# Design review: a nanobody against NADH dehydrogenase 1 beta subcomplex subunit 7

The target is NADH dehydrogenase [ubiquinone] 1 beta subcomplex subunit 7, an accessory subunit of mitochondrial complex I. The site is mostly helical and mixes charged side chains with small nonpolar patches.

Target sequence: MADRFPPPPMKATQEQMDAADVPYHYRDYCAHMYIDYKECRLTSGFSWRTKCAHELHAYNKCEYKEFKRRVAIAIEEKRRRGLIAA

Starting nanobody: EVQLVESGGGLVQAGGSLRLSCAASGFLVSIALMGWYRQAPGKQRVVVASITSKGTTHYPDSVKGRFTISRDNAKNTVYLQMNSLKPEDTAVYYCAKLGGFGPGSETHWGQGTQVTVSS

Co-folded model of the target and the binder:
Amino acid sequence: MADRFPPPPMKATQEQMDAADVPYHYRDYCAHMYIDYKECRLTSGFSWRTKCAHELHAYNKCEYKEFKRRVAIAIEEKRRRGLIAA
Amino acid sequence: EVQLVESGGGLVQAGGSLRLSCAASGFLVSIALMGWYRQAPGKQRVVVASITSKGTTHYPDSVKGRFTISRDNAKNTVYLQMNSLKPEDTAVYYCAKLGGFGPGSETHWGQGTQVTVSS
């Protein structure tokens, strides 16, 4: 497949993700935001939903952009294979 | 392997000060969520300070203004400066590298250092 949908560059390093115990399936270019959210949640006690709303929103927004990128790739692959109309 | 070694505990009179040190190996403190916890006899281990990977610090009200967490990234060491110590601060103090949520995540602890505050 032509590389029309390049993945964004990783911002979190392997070492940062290891130190934060980031699960394998969370190790994408949004991982730095996942780490920010996790650290906020672990340090905010029972107020975390209020205190960490910004960090959670930023992480969810990043993951939504990644989801949209993956959908675009799937649609382009179906068009190239003739499974849907061009 | 993650290892944490506390030092600097001891006996101090009320109103005095101590600085605890936590030498870390197996990871970089500069990119981890680190904390100091304490456990008095017969009580649960509780947080007294934390520092995030970005350097943001947090303290419970019982020690706020008296305790300061800091780190020296070149020495891979975390510190707890304890001022205006009270007898109620008497406990074993533990350095911790906090993990995340769920399975496969764990907090790593040092062996602890005793702090005793006498009147």
């Amino acid at each position: 497949m032509a590389d029309r949908f390049p993945p964004p560059p990783m911002k979190a390093t392997q070492e940062q993700m290891d130190a934060a115990d980031v699960p394998y399936h969370y190790r994408d270019y949004c991982a730095h935001m996942y780490i920010d959210y996790k650290e906020c949640r672990l340090t905010s006690g029972f107020s975390w939903r209020t205190k960490c709303a910004h960090e959670l929103h930023a992480y969810n927004k990043c993951e939504y952009k990644e989801f949209k990128r993956r959908v675009a790739i799937a649609i382009e692959e179906k068009r190239r294979r003739g499974l849907i109309a061009a | 392997e993650v290892q944490l070694v506390e030092s600097g505990g001891g006996l101090v009179q009320a109103g005095g000060s101590l600085r605890l040190s936590c030498a870390a190996s197996g990871f970089l403190v500069s990119i981890a969520l680190m904390g100091w916890y304490r456990q008095a006899p017969g009580k649960q281990r509780v947080v007294v300070a934390s520092i995030t990977s970005k350097g943001t610090t947090h303290y419970p009200d019982s020690v706020k203004g008296r305790f300061t967490i800091s780190r020296d990234n070149a020495k891979n060491t975390v510190y707890l400066q304890m001022n205006s110590l009270k007898p109620e601060d008497t406990a074993v103090y533990y350095c911790a590298k906090l993990g995340g949520f769920g399975p496969g995540s764990e907090t790593h602890w040092g062996q602890g250092t005793q702090v005793t505050v006498s009147s």

All structures and outcomes are computed, by predicting and comparing interfaces, and none is measured. Numbering runs sequentially along each chain, with no antibody scheme. Every swap is in the nanobody and is made on the best sequence so far, called the working design.

## CDR1 and the target helices

The first design swaps L to R at position 33, where the leucine rests against target E39, L42 and T43. Predicted affinity falls. No reliable pose emerges, but arginine's charged tip is probably a poor partner for target L42, even with an acid nearby.

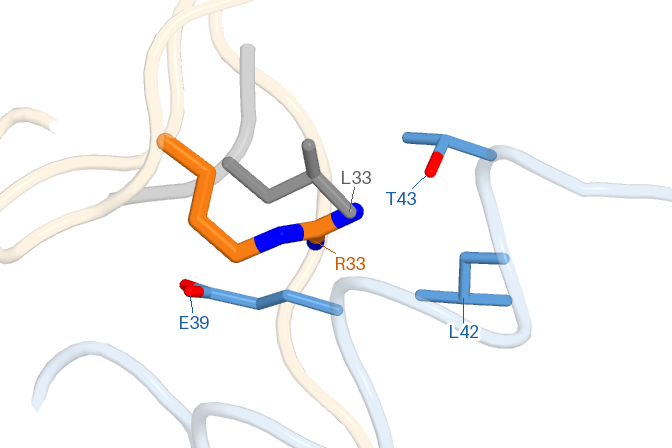
L to R at position 33 beside target E39, L42 and T43, with the old side chain gray, the new one orange and target residues blue. In every panel, a dashed line is a polar contact in that particular model; a bond that most other predictions lack is treated as absent in the text.

Binder I31 lies against target E15, Q16 and A19, and the next design swaps I to K at this position. It underperforms badly in silico and cannot be placed with confidence. Lysine could in principle pair with target E15, yet the spot seems to prefer a compact nonpolar group.

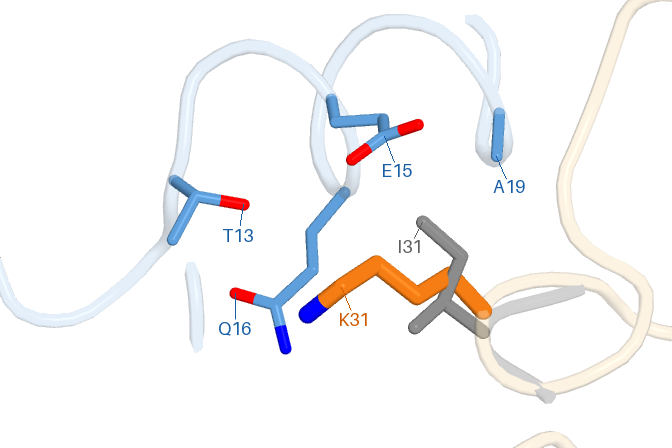
I to K at position 31, laid onto the earlier pose, with target T13, E15, Q16 and A19.

## CDR3 and CDR2 around target K38 and E39

Swapping F to E at position 101 replaces a CDR3 ring that leans on target K38, R41 and L42. The design underperforms in silico, and its pose is uncertain. The likely lesson is that the long carbon stems of lysine and arginine serve here as a packing surface, which a ring covers better than an opposite charge does.

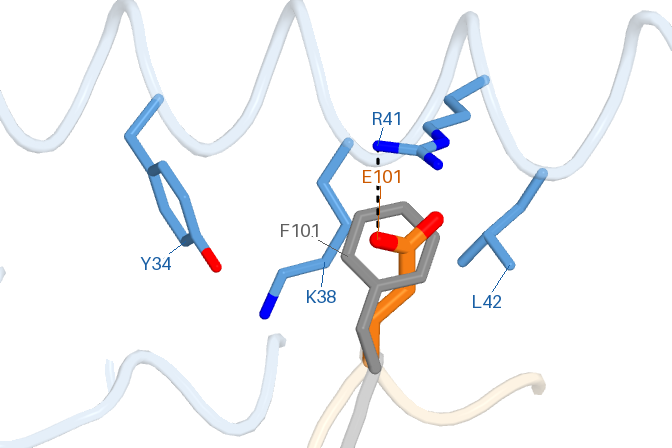
F to E at position 101, with target Y34, K38, R41 and L42.

In CDR2, S53 hydrogen-bonds to target E39 through both backbone and side chain. With S to I at position 53, predicted affinity falls sharply. The new contacts are unresolved, but isoleucine has no hydroxyl to offer the carboxylate and may crowd it.

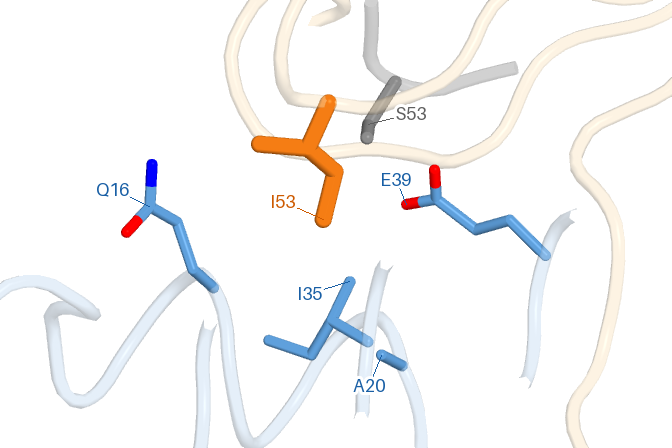
S to I at position 53, with target Q16, A20, I35 and E39.

## CDR1 and CDR2 at the acidic residues

One design combines I to V at position 31 with K to A at position 54. The isoleucine touches target E15, Q16 and A19, while the lysine forms a salt bridge with target D36. The pair underperforms by a wide margin in silico and yields no dependable pose. Losing the salt bridge is a plausible cause, though this design cannot separate the swaps.

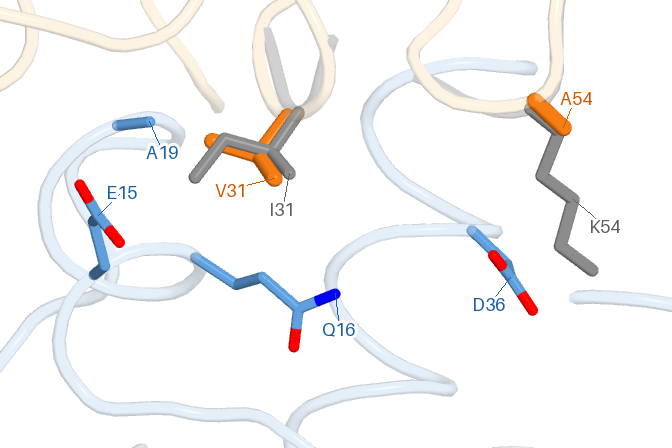
I to V at position 31 and K to A at position 54, laid onto the earlier pose, with target E15, Q16, A19 and D36.

Another pairs I to V at position 31 with L to P at position 28, where the leucine meets target E15. Predicted affinity rises, and both swaps enter the working design. Binder P28 keeps the contact with target E15, while the valine rests on target Q16. Proline may stiffen CDR1 in a useful shape, but neither swap can be credited alone. Since valine is tolerated here, suspicion for the previous result shifts toward the loss of binder K54.

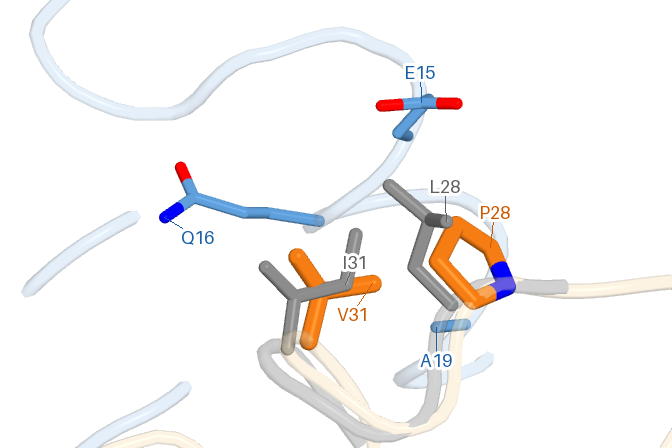
L to P at position 28 and I to V at position 31, with target E15, Q16 and A19.

On this background, S to I at position 53 again replaces the serine bonded to target E39. Predicted affinity again falls steeply, with no trustworthy pose. The repeat suggests that the preference for serine holds with either version of CDR1.

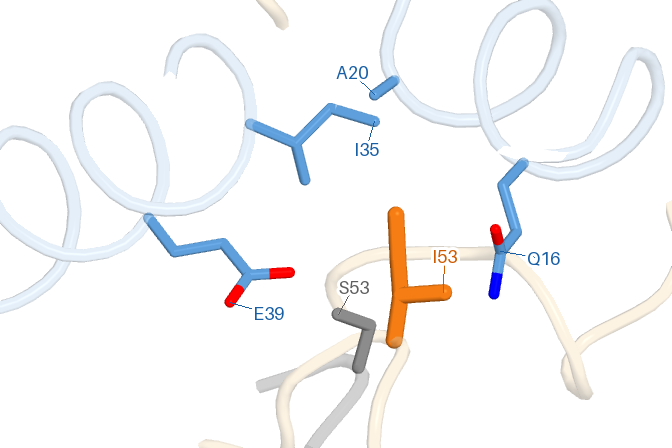
S to I at position 53, shown with target Q16, A20, I35 and E39.

## CDR3 near target D21 and K38

Binder G102 has no consistent contact with the target. The swap of G to S at position 102 outperforms the working design in silico and is carried forward. The serine only grazes target Y34, but binder S105 now packs against target D21 and gains a hydrogen bond to target K38. The benefit may be indirect, with a less flexible residue settling the loop.

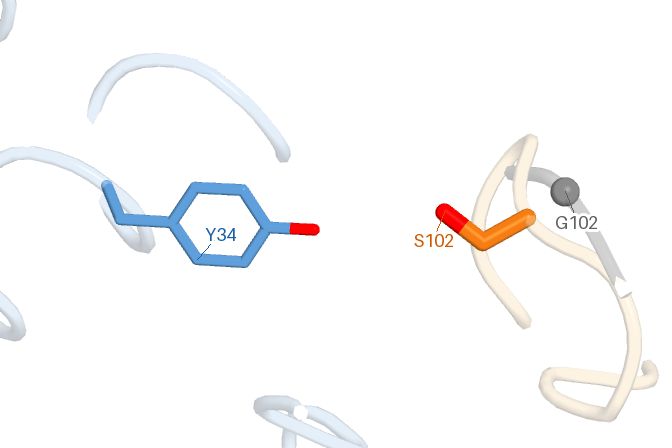
G to S at position 102, with target Y34.

E to K at position 106 reverses the charge of a residue that just brushes target D21. Predicted affinity is essentially unchanged, and the working design keeps glutamate. The lysine is equally peripheral. The bond from binder S105 to target K38 disappears, which suggests that it is not decisive by itself.

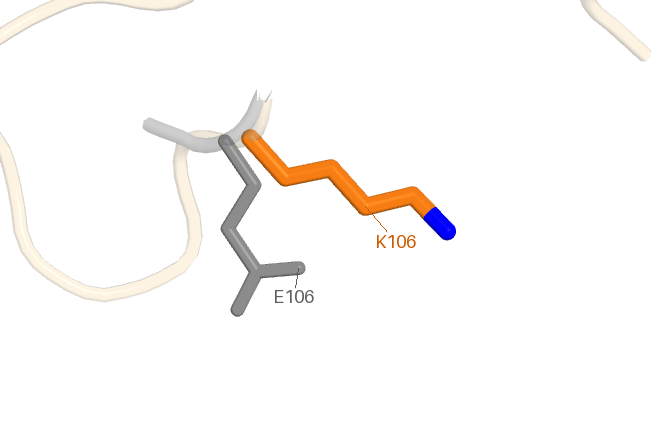
E to K at position 106, with no target residue close enough to draw.

Next comes G to R at position 100, where the glycine lightly touches target K38 and L42. This design underperforms heavily in silico, and its placement is unclear. Arginine may be too large for the gap, may be repelled by target K38, or may disturb a turn that needs glycine.

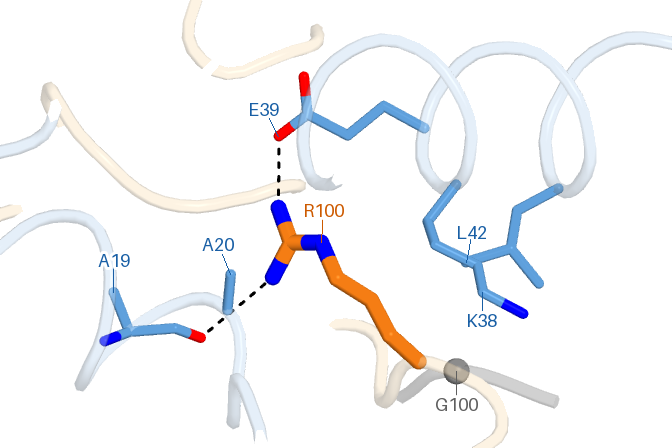
G to R at position 100, with target A19, A20, K38, E39 and L42.

## Nonpolar contacts at target A19 and L42

Binder A32 in CDR1 makes only glancing contact with target A19 and E39. Swapping A to W at position 32 brings a large fall in predicted affinity. There is no firm pose to inspect, but the bulky indole probably lacks room.

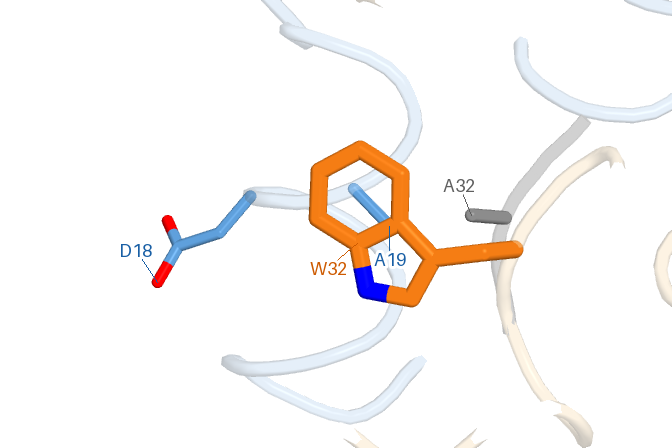
A to W at position 32, with target D18 and A19.

L to I at position 98 changes a CDR3 residue with no stable target contact. Predicted affinity rises, and the isoleucine joins the working design. It now packs against target L42. The side chains are equal in size, so the gain likely comes from shape, with branching nearer the backbone bringing nonpolar surfaces together.

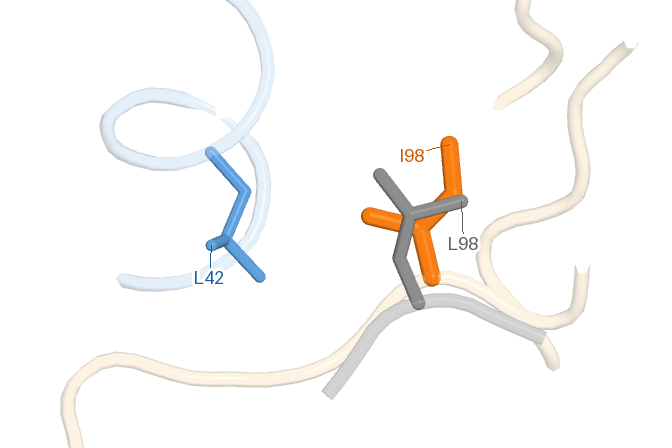
L to I at position 98, with target L42.

A to M at position 32 puts a long, flexible side chain in place of the alanine skimming target A19 and E39. The design underperforms markedly in silico. Methionine does reach target A19, but binder K97 loses its packing and its hydrogen bond to that residue's backbone, and binder I98 loses target L42. Together with the tryptophan result, this suggests that bulk here displaces more useful neighbours.

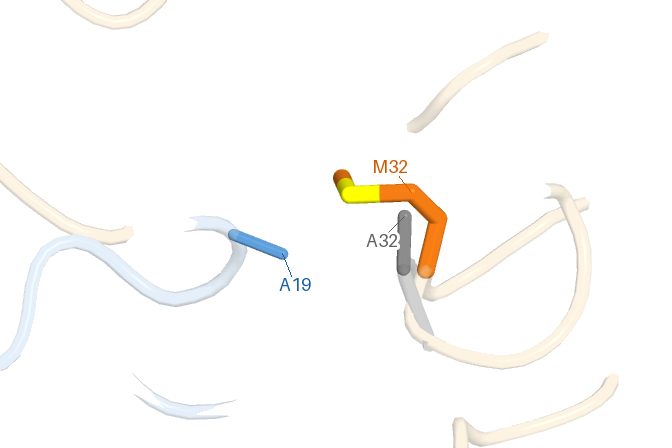
A to M at position 32, with target A19.

## CDR1 and CDR3 across the site

The next design joins V to I at position 31 with S to D at position 105. In the working design, the valine now touches target E15, Q16 and A19, and the serine hydrogen-bonds to target D21 and K38. Predicted affinity falls a long way. The isoleucine keeps the valine's partners, but the aspartate holds no lasting contact, and binder F101 slips off target L42. Repulsion from target D21 is the likelier cause, although neither swap is isolated.

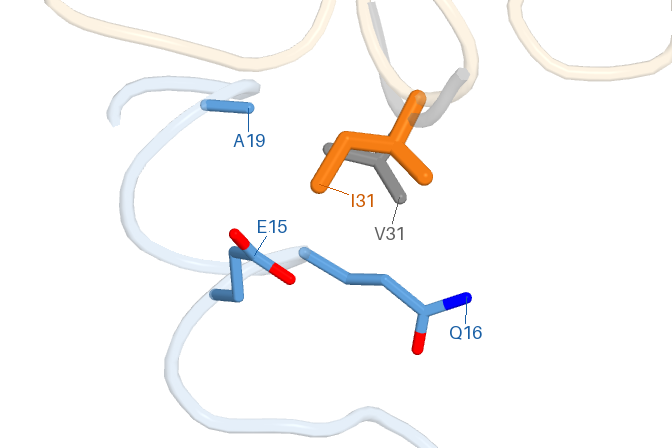
V to I at position 31, with target E15, Q16 and A19.

S to K at position 105 gives a positive charge to the same residue, whose serine links target D21 and K38. It underperforms severely in silico. Lysine still lies against target D21, but the hydrogen bonds are gone. A small hydroxyl, able both to donate and to accept, seems to suit a spot between an acid and a base better than either charge.

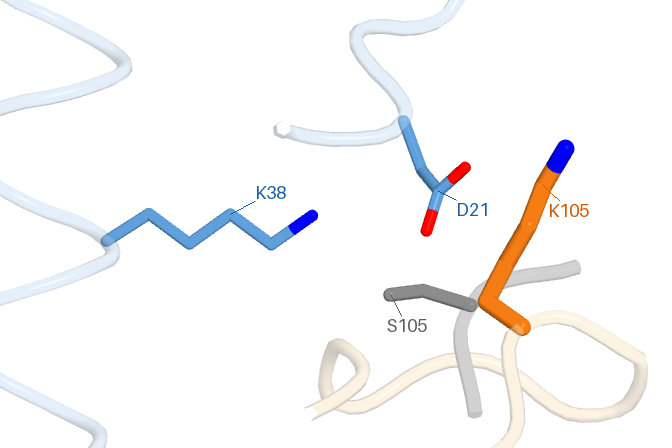
S to K at position 105, with target D21 and K38.

L to K at position 33 replaces the leucine seated on target E39, L42 and T43. The fall in predicted affinity is large, and the pose is unresolved. As with arginine, a charged group probably cannot substitute for nonpolar packing here.

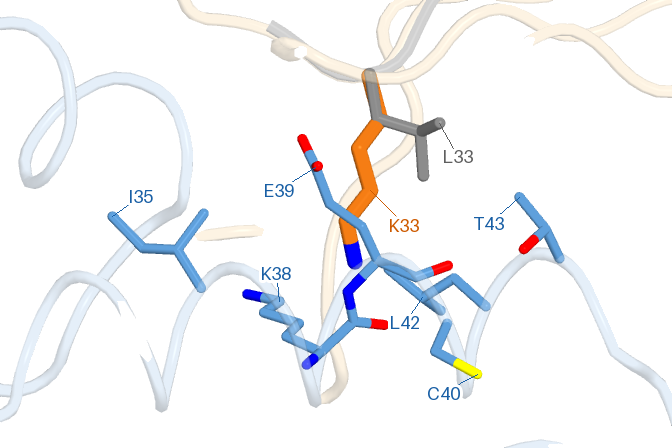
L to K at position 33, laid onto the earlier pose, with target I35, K38, E39, C40, L42 and T43.

## The whole interface

The best design carries L to P at position 28, I to V at 31, L to I at 98 and G to S at 102. It far outperforms the starting nanobody in silico, and its interface is predicted with confidence. In this complex, binder S102 hydrogen-bonds to target K38, and binder F101 also reaches target Y37.

Final nanobody: EVQLVESGGGLVQAGGSLRLSCAASGFPVSVALMGWYRQAPGKQRVVVASITSKGTTHYPDSVKGRFTISRDNAKNTVYLQMNSLKPEDTAVYYCAKIGGFSPGSETHWGQGTQVTVSS

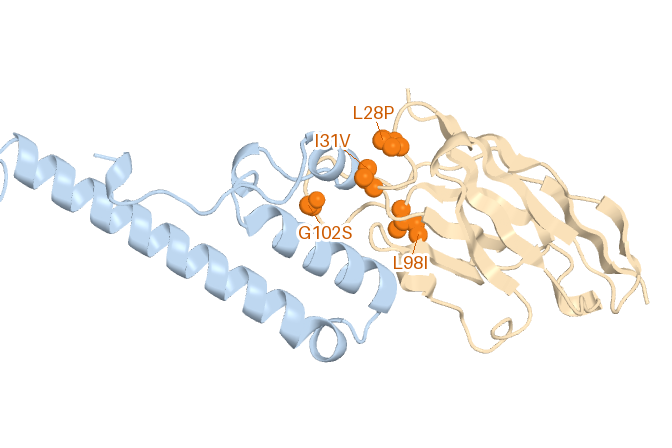
The final complex, with the target pale blue, the binder pale orange and side chains that differ from the start as orange spheres.

The predictions favor nonpolar cover for target L42, supplied by binder L33, I98 and the aromatic F101. They favor small hydroxyl side chains at binder positions 53, 102 and 105, facing target E39, K38 and D21. Compact binder P28 and V31, supported only as a pair, suit the target helix from E15 to A19. Binder K54 probably earns its place through the salt bridge to target D36, while binder T52, H58 and K97 make contacts that no swap tests directly.

The predictions disfavor bulk at binder positions 32 and 100, where light contact does not appear to mean spare room. They also disfavor the charges tried at positions 31, 33, 100, 101 and 105, even beside an opposite charge on the target. Charged as this site is, its modelled preference is for close nonpolar packing and short hydrogen-bonding side chains.